Scientist: The target is the epoxide hydrolase EphG from Mycobacteriales: MTELTQTSTDNIRTVEGFLSALQDADYEAANAALDDHLVYQNVGLPTIRGRSRAMRLFRQMDGRMGFEVKIHRAAADGAAVLTERTDALILGPLRIQFWVCGVFEVHDGRITLWRDYFDFYDMTKALLRGVAGAVIPALKARM

The starting nanobody, numbered sequentially along its chain, is: QVQLQESGGGLVQAGGSLRLSCAASGNSYSLRRMGWYRQAPGKEREFVAAIVSSGNTDYADSVKGRFTISRDNAKNTVYLQMNSLKPEDTAVYYCASGYDLYWGQGTQVTVSS

Predicted starting complex, target first:
Amino acid sequence: MTELTQTSTDNIRTVEGFLSALQDADYEAANAALDDHLVYQNVGLPTIRGRSRAMRLFRQMDGRMGFEVKIHRAAADGAAVLTERTDALILGPLRIQFWVCGVFEVHDGRITLWRDYFDFYDMTKALLRGVAGAVIPALKARM
Amino acid sequence: QVQLQESGGGLVQAGGSLRLSCAASGNSYSLRRMGWYRQAPGKEREFVAAIVSSGNTDYADSVKGRFTISRDNAKNTVYLQMNSLKPEDTAVYYCASGYDLYWGQGTQVTVSS
């Protein structure tokens, strides 16, 4: 019981640390948190397999697009870590902010799965708000 | 539209110290990761040090323990404190932001024996 509770807490911290590392552009820390055989999924889009492939994507976004994350809740169920978040993708004046639920799996202190669920209709509204906020700053989403 | 301006280069004796500065402007997300690279004559540009907005740092093995990178987020300025300088540290030092996406014009550091 105590060991399982400690492992669950450690897994949540691993996920929180990884998302924070991406937000801060700390790609060395982000890479260290990922398993070699990472499966990265945005449901509805093609799967990215392999840590190297995922990290190449994240590094290519650096300087071109910002990432912000606010974790509202996190819970563990064994190796799985469930998160309710608000994420934002930022490209110049464009801010696309949306709801996300994500499932991570953590094994031996490394993330083996990152699967995000988000609604495409909500994403469309987030994009429209982003465009409006790029023209009229008072309309920008905030966390 | 990131602008990076290096300063603080110069001539220094071996064993001496020098402090480089990089004043930056641009979107905040473009300035989250900042760092220093250097290029010696006849050699490829090499990584020296990086710092992220949280304050975490990374260093090349050749400069660990001698160089310290820091930043002042309020001024958007990154510093490289270079101690125990050696002639092999002679190079043009470039400030960079992003994952080497944006570069300054460089500042010369010359370490004489």

Colleague: All structures and effects on binding here are computed, and none has been tested experimentally.

Scientist: How does S53G+G98R alter the way the binder recognises the target?

Colleague: Recognition is predicted to worsen, so the starting design remains the running best. Binder S53 in CDR2 grazes target D24, while G98 in CDR3 grazes target D62 and G63. The candidate has no reliable modelled placement. Glycine may loosen CDR2, or arginine may crowd a spot that held no side chain, but the effects cannot be separated.

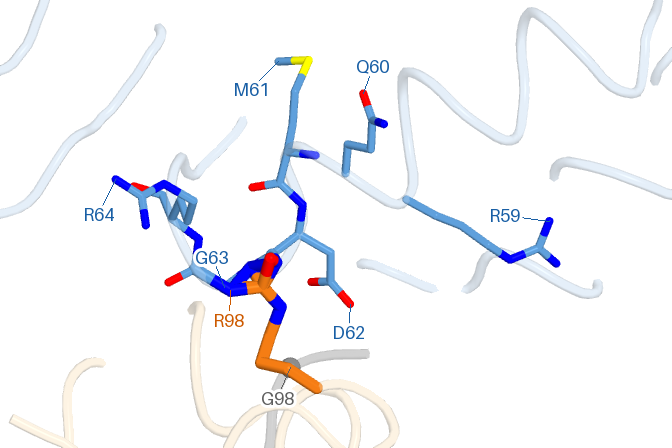
G98R near target R59 through R64, with the old side chain in gray, the new one in orange and target residues in blue. Only one of the repeated predictions is pictured each time, with dashes for its possible hydrogen bonds; the text counts only contacts that most of the models share.

Scientist: Does Y99F make this a better or a worse binder?

Colleague: Neither; it is predicted to stay comparable, and Y99 is retained. This CDR3 tyrosine rests against target R59 and D62, hydrogen-bonds to R59, and bonds to D62 through its own backbone. Phenylalanine lacks the hydroxyl and loses the R59 bond while keeping the rest, which suggests that this bond contributes little.

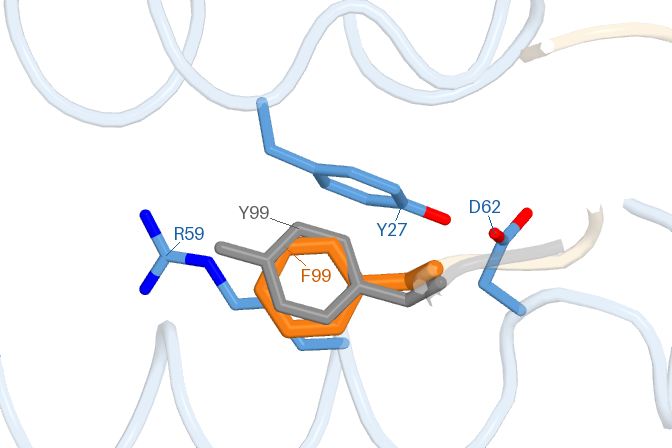
Y99F with target Y27, R59 and D62.

Scientist: Relative to the running best, is S54L+Y102R a tighter or a looser binder?

Colleague: Looser, by prediction, so neither mutation is kept. Binder S54 in CDR2 skims target D24, and Y102 in CDR3 lies against target G63. The candidate cannot be positioned with confidence. Leucine may suit an acidic neighbour poorly, and arginine gives up a ring that can cover a glycine's exposed backbone. Either could be responsible.

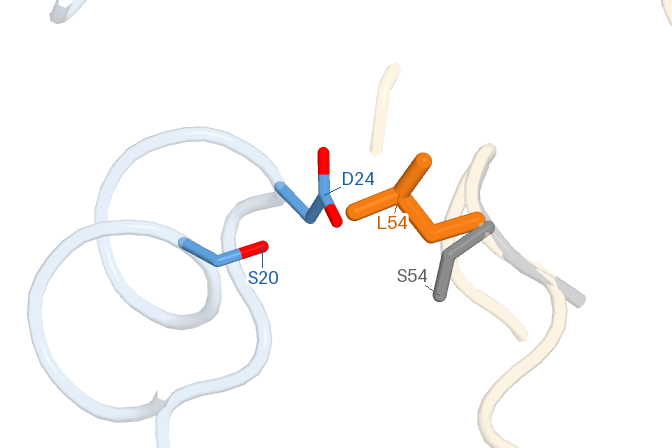
S54L laid onto the earlier design's pose, with target S20 and D24.

Scientist: What does L101Q do to recognition?

Colleague: It worsens in the prediction, and leucine stays. Binder L101 in CDR3 nestles against target G63 and R64, whereas the glutamine candidate finds no dependable binding pose. Leucine can shield backbone and the hydrocarbon part of an arginine, so I infer that a polar amide is a poorer fit here.

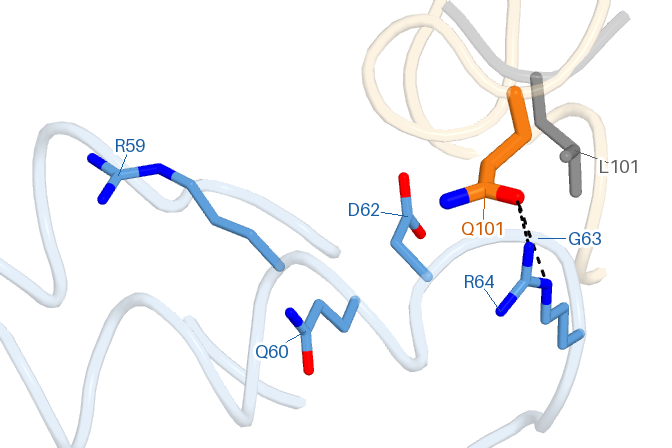
L101Q with target R59, Q60, D62, G63 and R64.

Scientist: Would Y29V+S54N give a better or a worse binder?

Colleague: A worse one is predicted, and the starting design stands. Binder Y29 in CDR1 lies across target G63 through G66 and I90 through G92, with a hydrogen bond to the G92 backbone. The candidate's placement is uncertain. Valine is too short to span that surface and has no hydroxyl, a plausible cause, although the change beside target D24 at binder position 54 may also matter.

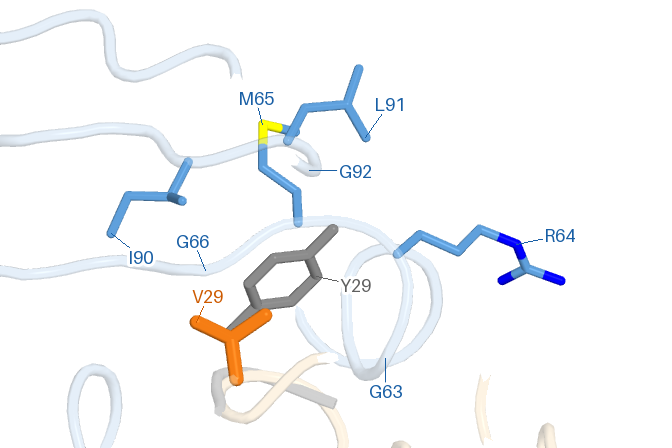
Y29V laid onto the earlier design's pose, with target G63 through G66 and I90 through G92.

Scientist: Is N27Y tighter or looser than the running best?

Colleague: Much tighter, according to the prediction, and it becomes the running best. Binder N27 in CDR1 makes no consistent contact with the target, but tyrosine reaches the loop at target G92. Glycine leaves its backbone accessible to a flat ring, which may help, though this modest contact does not fully explain so large a gain.

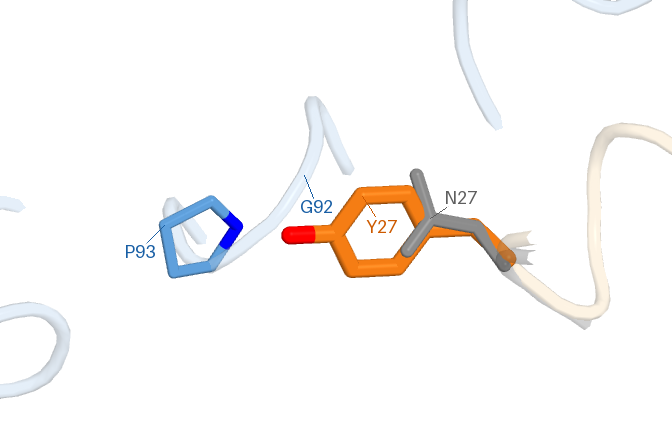
N27Y with target G92 and P93.

Scientist: How does Y27W in the binder alter recognition?

Colleague: Predicted recognition worsens, so tyrosine stays. Tryptophan extends the contact from target G92 to R64, M65, I90 and L91. Meanwhile binder Y29 loses its contacts with target G63, R64 and M65, and gains a hydrogen bond to target E68. In this setting the larger ring seems to displace its neighbour, so the extra surface it covers comes at a cost.

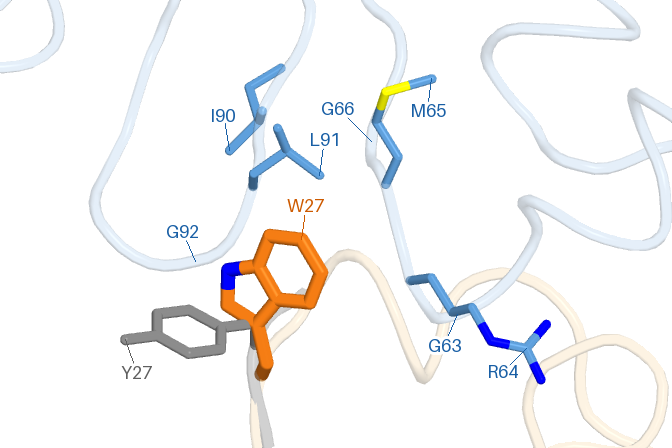
Y27W with target G63 through G66 and I90 through G92.

Scientist: Do the binder mutations Y27S+S54A make it better or worse?

Colleague: Far worse, as modelled, and both are dropped. Serine removes the ring lying against target G92, while alanine removes the hydroxyl near target D24. No trustworthy pose emerges. Losing the ring is a reasonable suspect, given what tyrosine brought, but the pair does not isolate it.

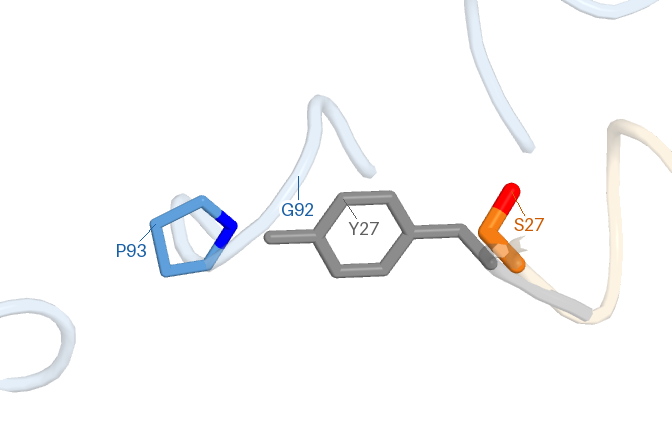
Y27S laid onto the earlier design's pose, with target G92 and P93.

Scientist: Against the running best, does S30D bind more tightly or more loosely?

Colleague: Far more loosely, the prediction says, and it is not kept. Binder S30 in CDR1 sits against target G63 and hydrogen-bonds to its backbone. With aspartate, the binder has no well-defined placement. A carboxylate held so close to the main chain may be awkward here, since it cannot donate a hydrogen bond as serine can.

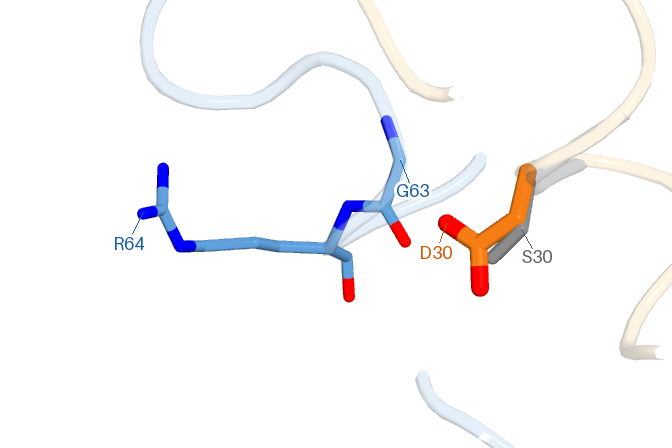
S30D laid onto the earlier design's pose, with target G63 and R64.

Scientist: How does recognition change with S54F+Y99N?

Colleague: It is predicted to worsen sharply, leaving the running best unchanged. Phenylalanine puts a bulky hydrophobic group where binder S54 skims target D24. Asparagine replaces the binder ring resting against target R59 and D62. The candidate's pose is unreliable, so the contacts cannot tell us which mutation does the damage.

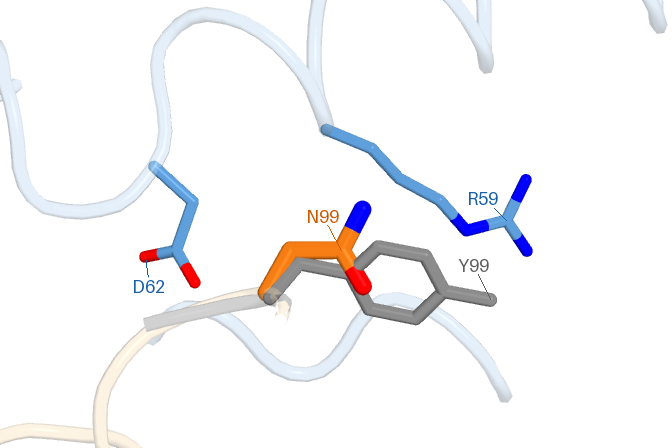
Y99N laid onto the earlier design's pose, with target R59 and D62.

Scientist: Does Y27F turn the nanobody into a better or a worse binder?

Colleague: A much worse one, by prediction, so binder Y27 remains. Phenylalanine offers the same ring that meets target G92, yet the candidate cannot be placed reliably. Only the hydroxyl is missing, and it has no identified hydrogen bond to the target. The contacts do not explain this result, but an aromatic ring alone appears insufficient.

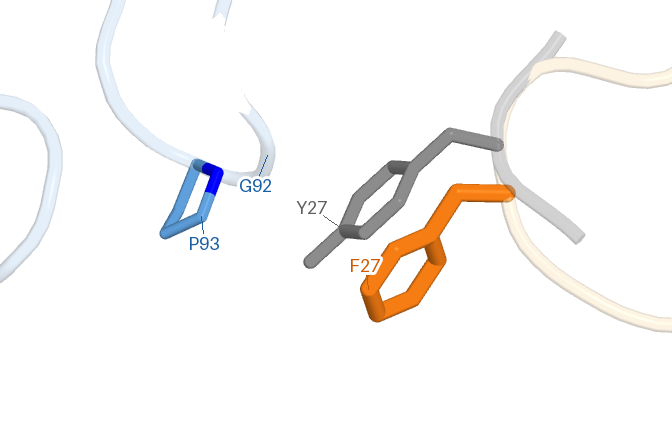
Y27F laid onto the earlier design's pose, with target G92 and P93.

Scientist: Is S30E+Y99G a tighter or a looser binder than the running best?

Colleague: Tighter, as predicted, and both mutations join N27Y in the running best. Binder E30 gives up serine's hydrogen bond and only brushes target G63. Binder G99 loses the ring contacts with target R59 and D62 but keeps its backbone bond to D62. Elsewhere, binder Y27 reaches target P93, binder R32 meets target D24, and binder R33 bonds to the backbone of target A25.

The binder may be settling into a better fit, though neither mutation can be credited alone. Glutamate's extra length might also let its charge escape where aspartate's could not.

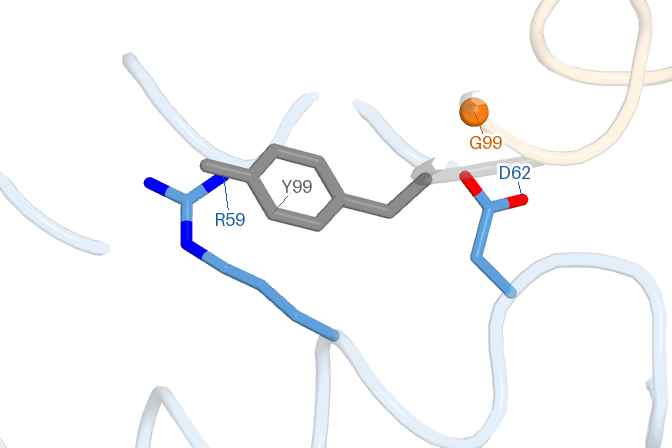
Y99G with target R59 and D62.

Scientist: How does the binder mutation Y27T affect recognition?

Colleague: Recognition is expected to worsen, and tyrosine is retained. It lies against target G92 and P93, while threonine makes no lasting contact, probably because it is too short. Binder R32 also loses a salt bridge with target E68, and binder S54 loses its contact with target D24, so the effect appears to spread beyond the mutated site.

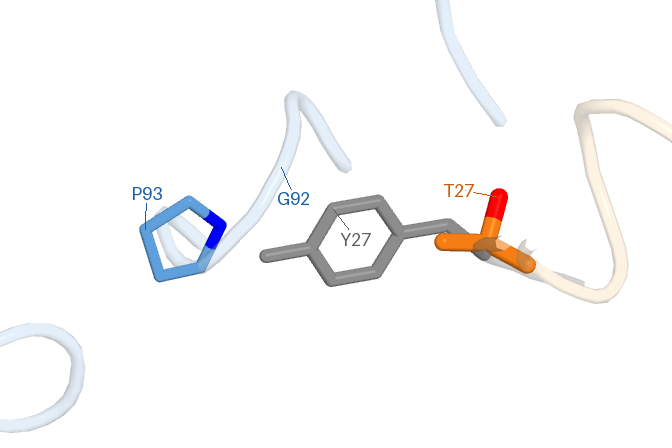
Y27T with target G92 and P93.

Scientist: Is the binder better or worse with Y27W+R32K?

Colleague: Neither; predicted binding is comparable, and the running best stays. Tryptophan preserves the contacts with target G92 and P93, this time without any apparent displacement of binder Y29. In CDR1, lysine keeps arginine's hydrogen bonds to the backbone of target Q23 and F67 and its contact with D24, but loses the E68 salt bridge. Both are hydrogen-bond donors, which may explain the tolerance, although the paired mutations could have offsetting effects.

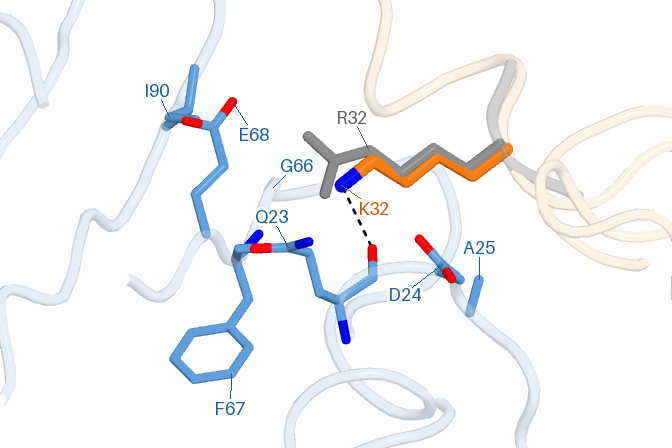
R32K with target Q23, D24, A25, G66, F67, E68 and I90.

Scientist: Does Y27D leave the binder tighter or looser?

Colleague: Looser, in the prediction, so it is set aside. Where tyrosine covers target G92 and P93, aspartate only grazes G92. A short, charged side chain seems poorly matched to this uncharged part of the loop. Binder D58 gains contact with target E28, bringing acids together, and binder S54 loses contact with target D24.

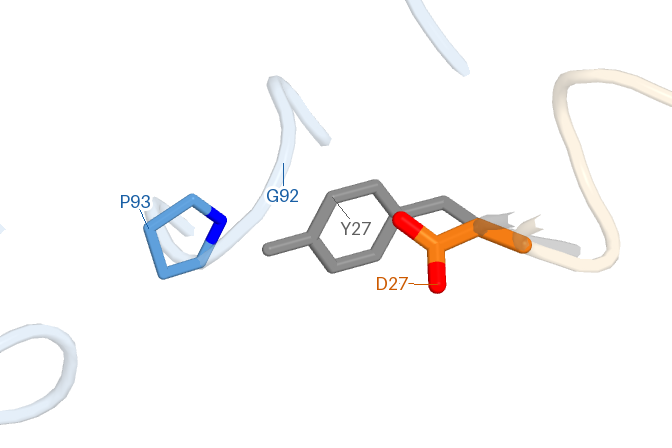
Y27D with target G92 and P93.

Scientist: How does D58Y alter the way the binder recognises the target?

Colleague: Predicted recognition improves, and this becomes the running best. Binder D58 in CDR2 holds a negative charge near target E28. Tyrosine removes that charge, rests against target D26 and E28, and hydrogen-bonds to D26. Binder V52 also gains contact with target A25, while binder R32 loses contact with target D24. Replacing a likely repulsion with close contact and a hydrogen bond plausibly explains the gain.

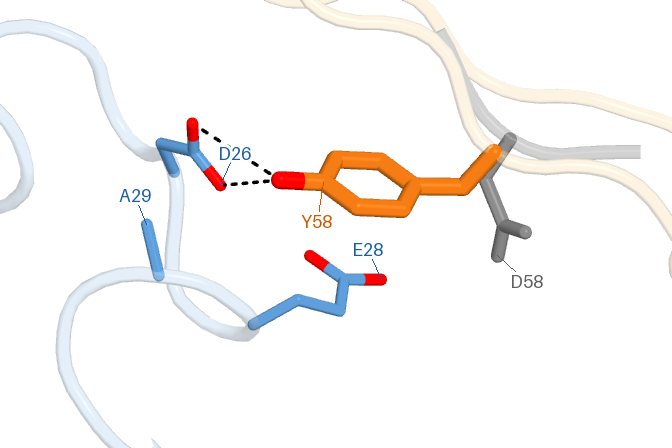
D58Y with target D26, E28 and A29.

Scientist: Which design is best overall?

Colleague: The one carrying N27Y+S30E+D58Y+Y99G. It is predicted to bind far better than the start, with a confidently modelled interface: QVQLQESGGGLVQAGGSLRLSCAASGYSYELRRMGWYRQAPGKEREFVAAIVSSGNTYYADSVKGRFTISRDNAKNTVYLQMNSLKPEDTAVYYCASGGDLYWGQGTQVTVSS

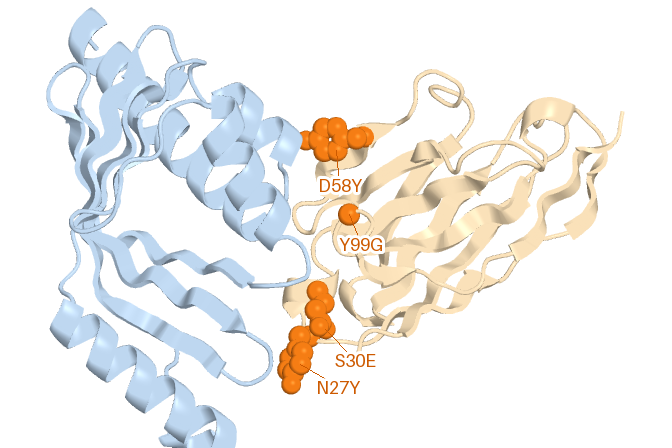
The whole final complex, with the target in pale blue, the binder in pale orange and side chains that differ from the start as orange spheres.

Scientist: What does this target want from a binder?

Colleague: The predictions favor tyrosines at binder positions 27 and 29, the first against target G92 and the second spanning G63 through G66 and I90 through G92. Around the target's acidic residues, they favor positive charges and hydrogen-bond donors. Binder R32 pairs with target E68 and bonds to the Q23 and F67 backbone, while binder R33 pairs with target E28. Binder S53 bonds to target D24, and binder N56 and Y58 bond to target D26.

In CDR3, they favor hydrophobic L101 against target G63 and R64, with Y102 also covering G63. Binder position 99 bonds to target D62 through its backbone and can do without a side chain, at least alongside E30.

They argue against short side chains or phenylalanine at binder position 27, aspartate at 30, glutamine at 101, and an acid facing target E28. Tryptophan at binder position 27 is tolerated in only one setting, and mutations seen solely in pairs remain individually unresolved.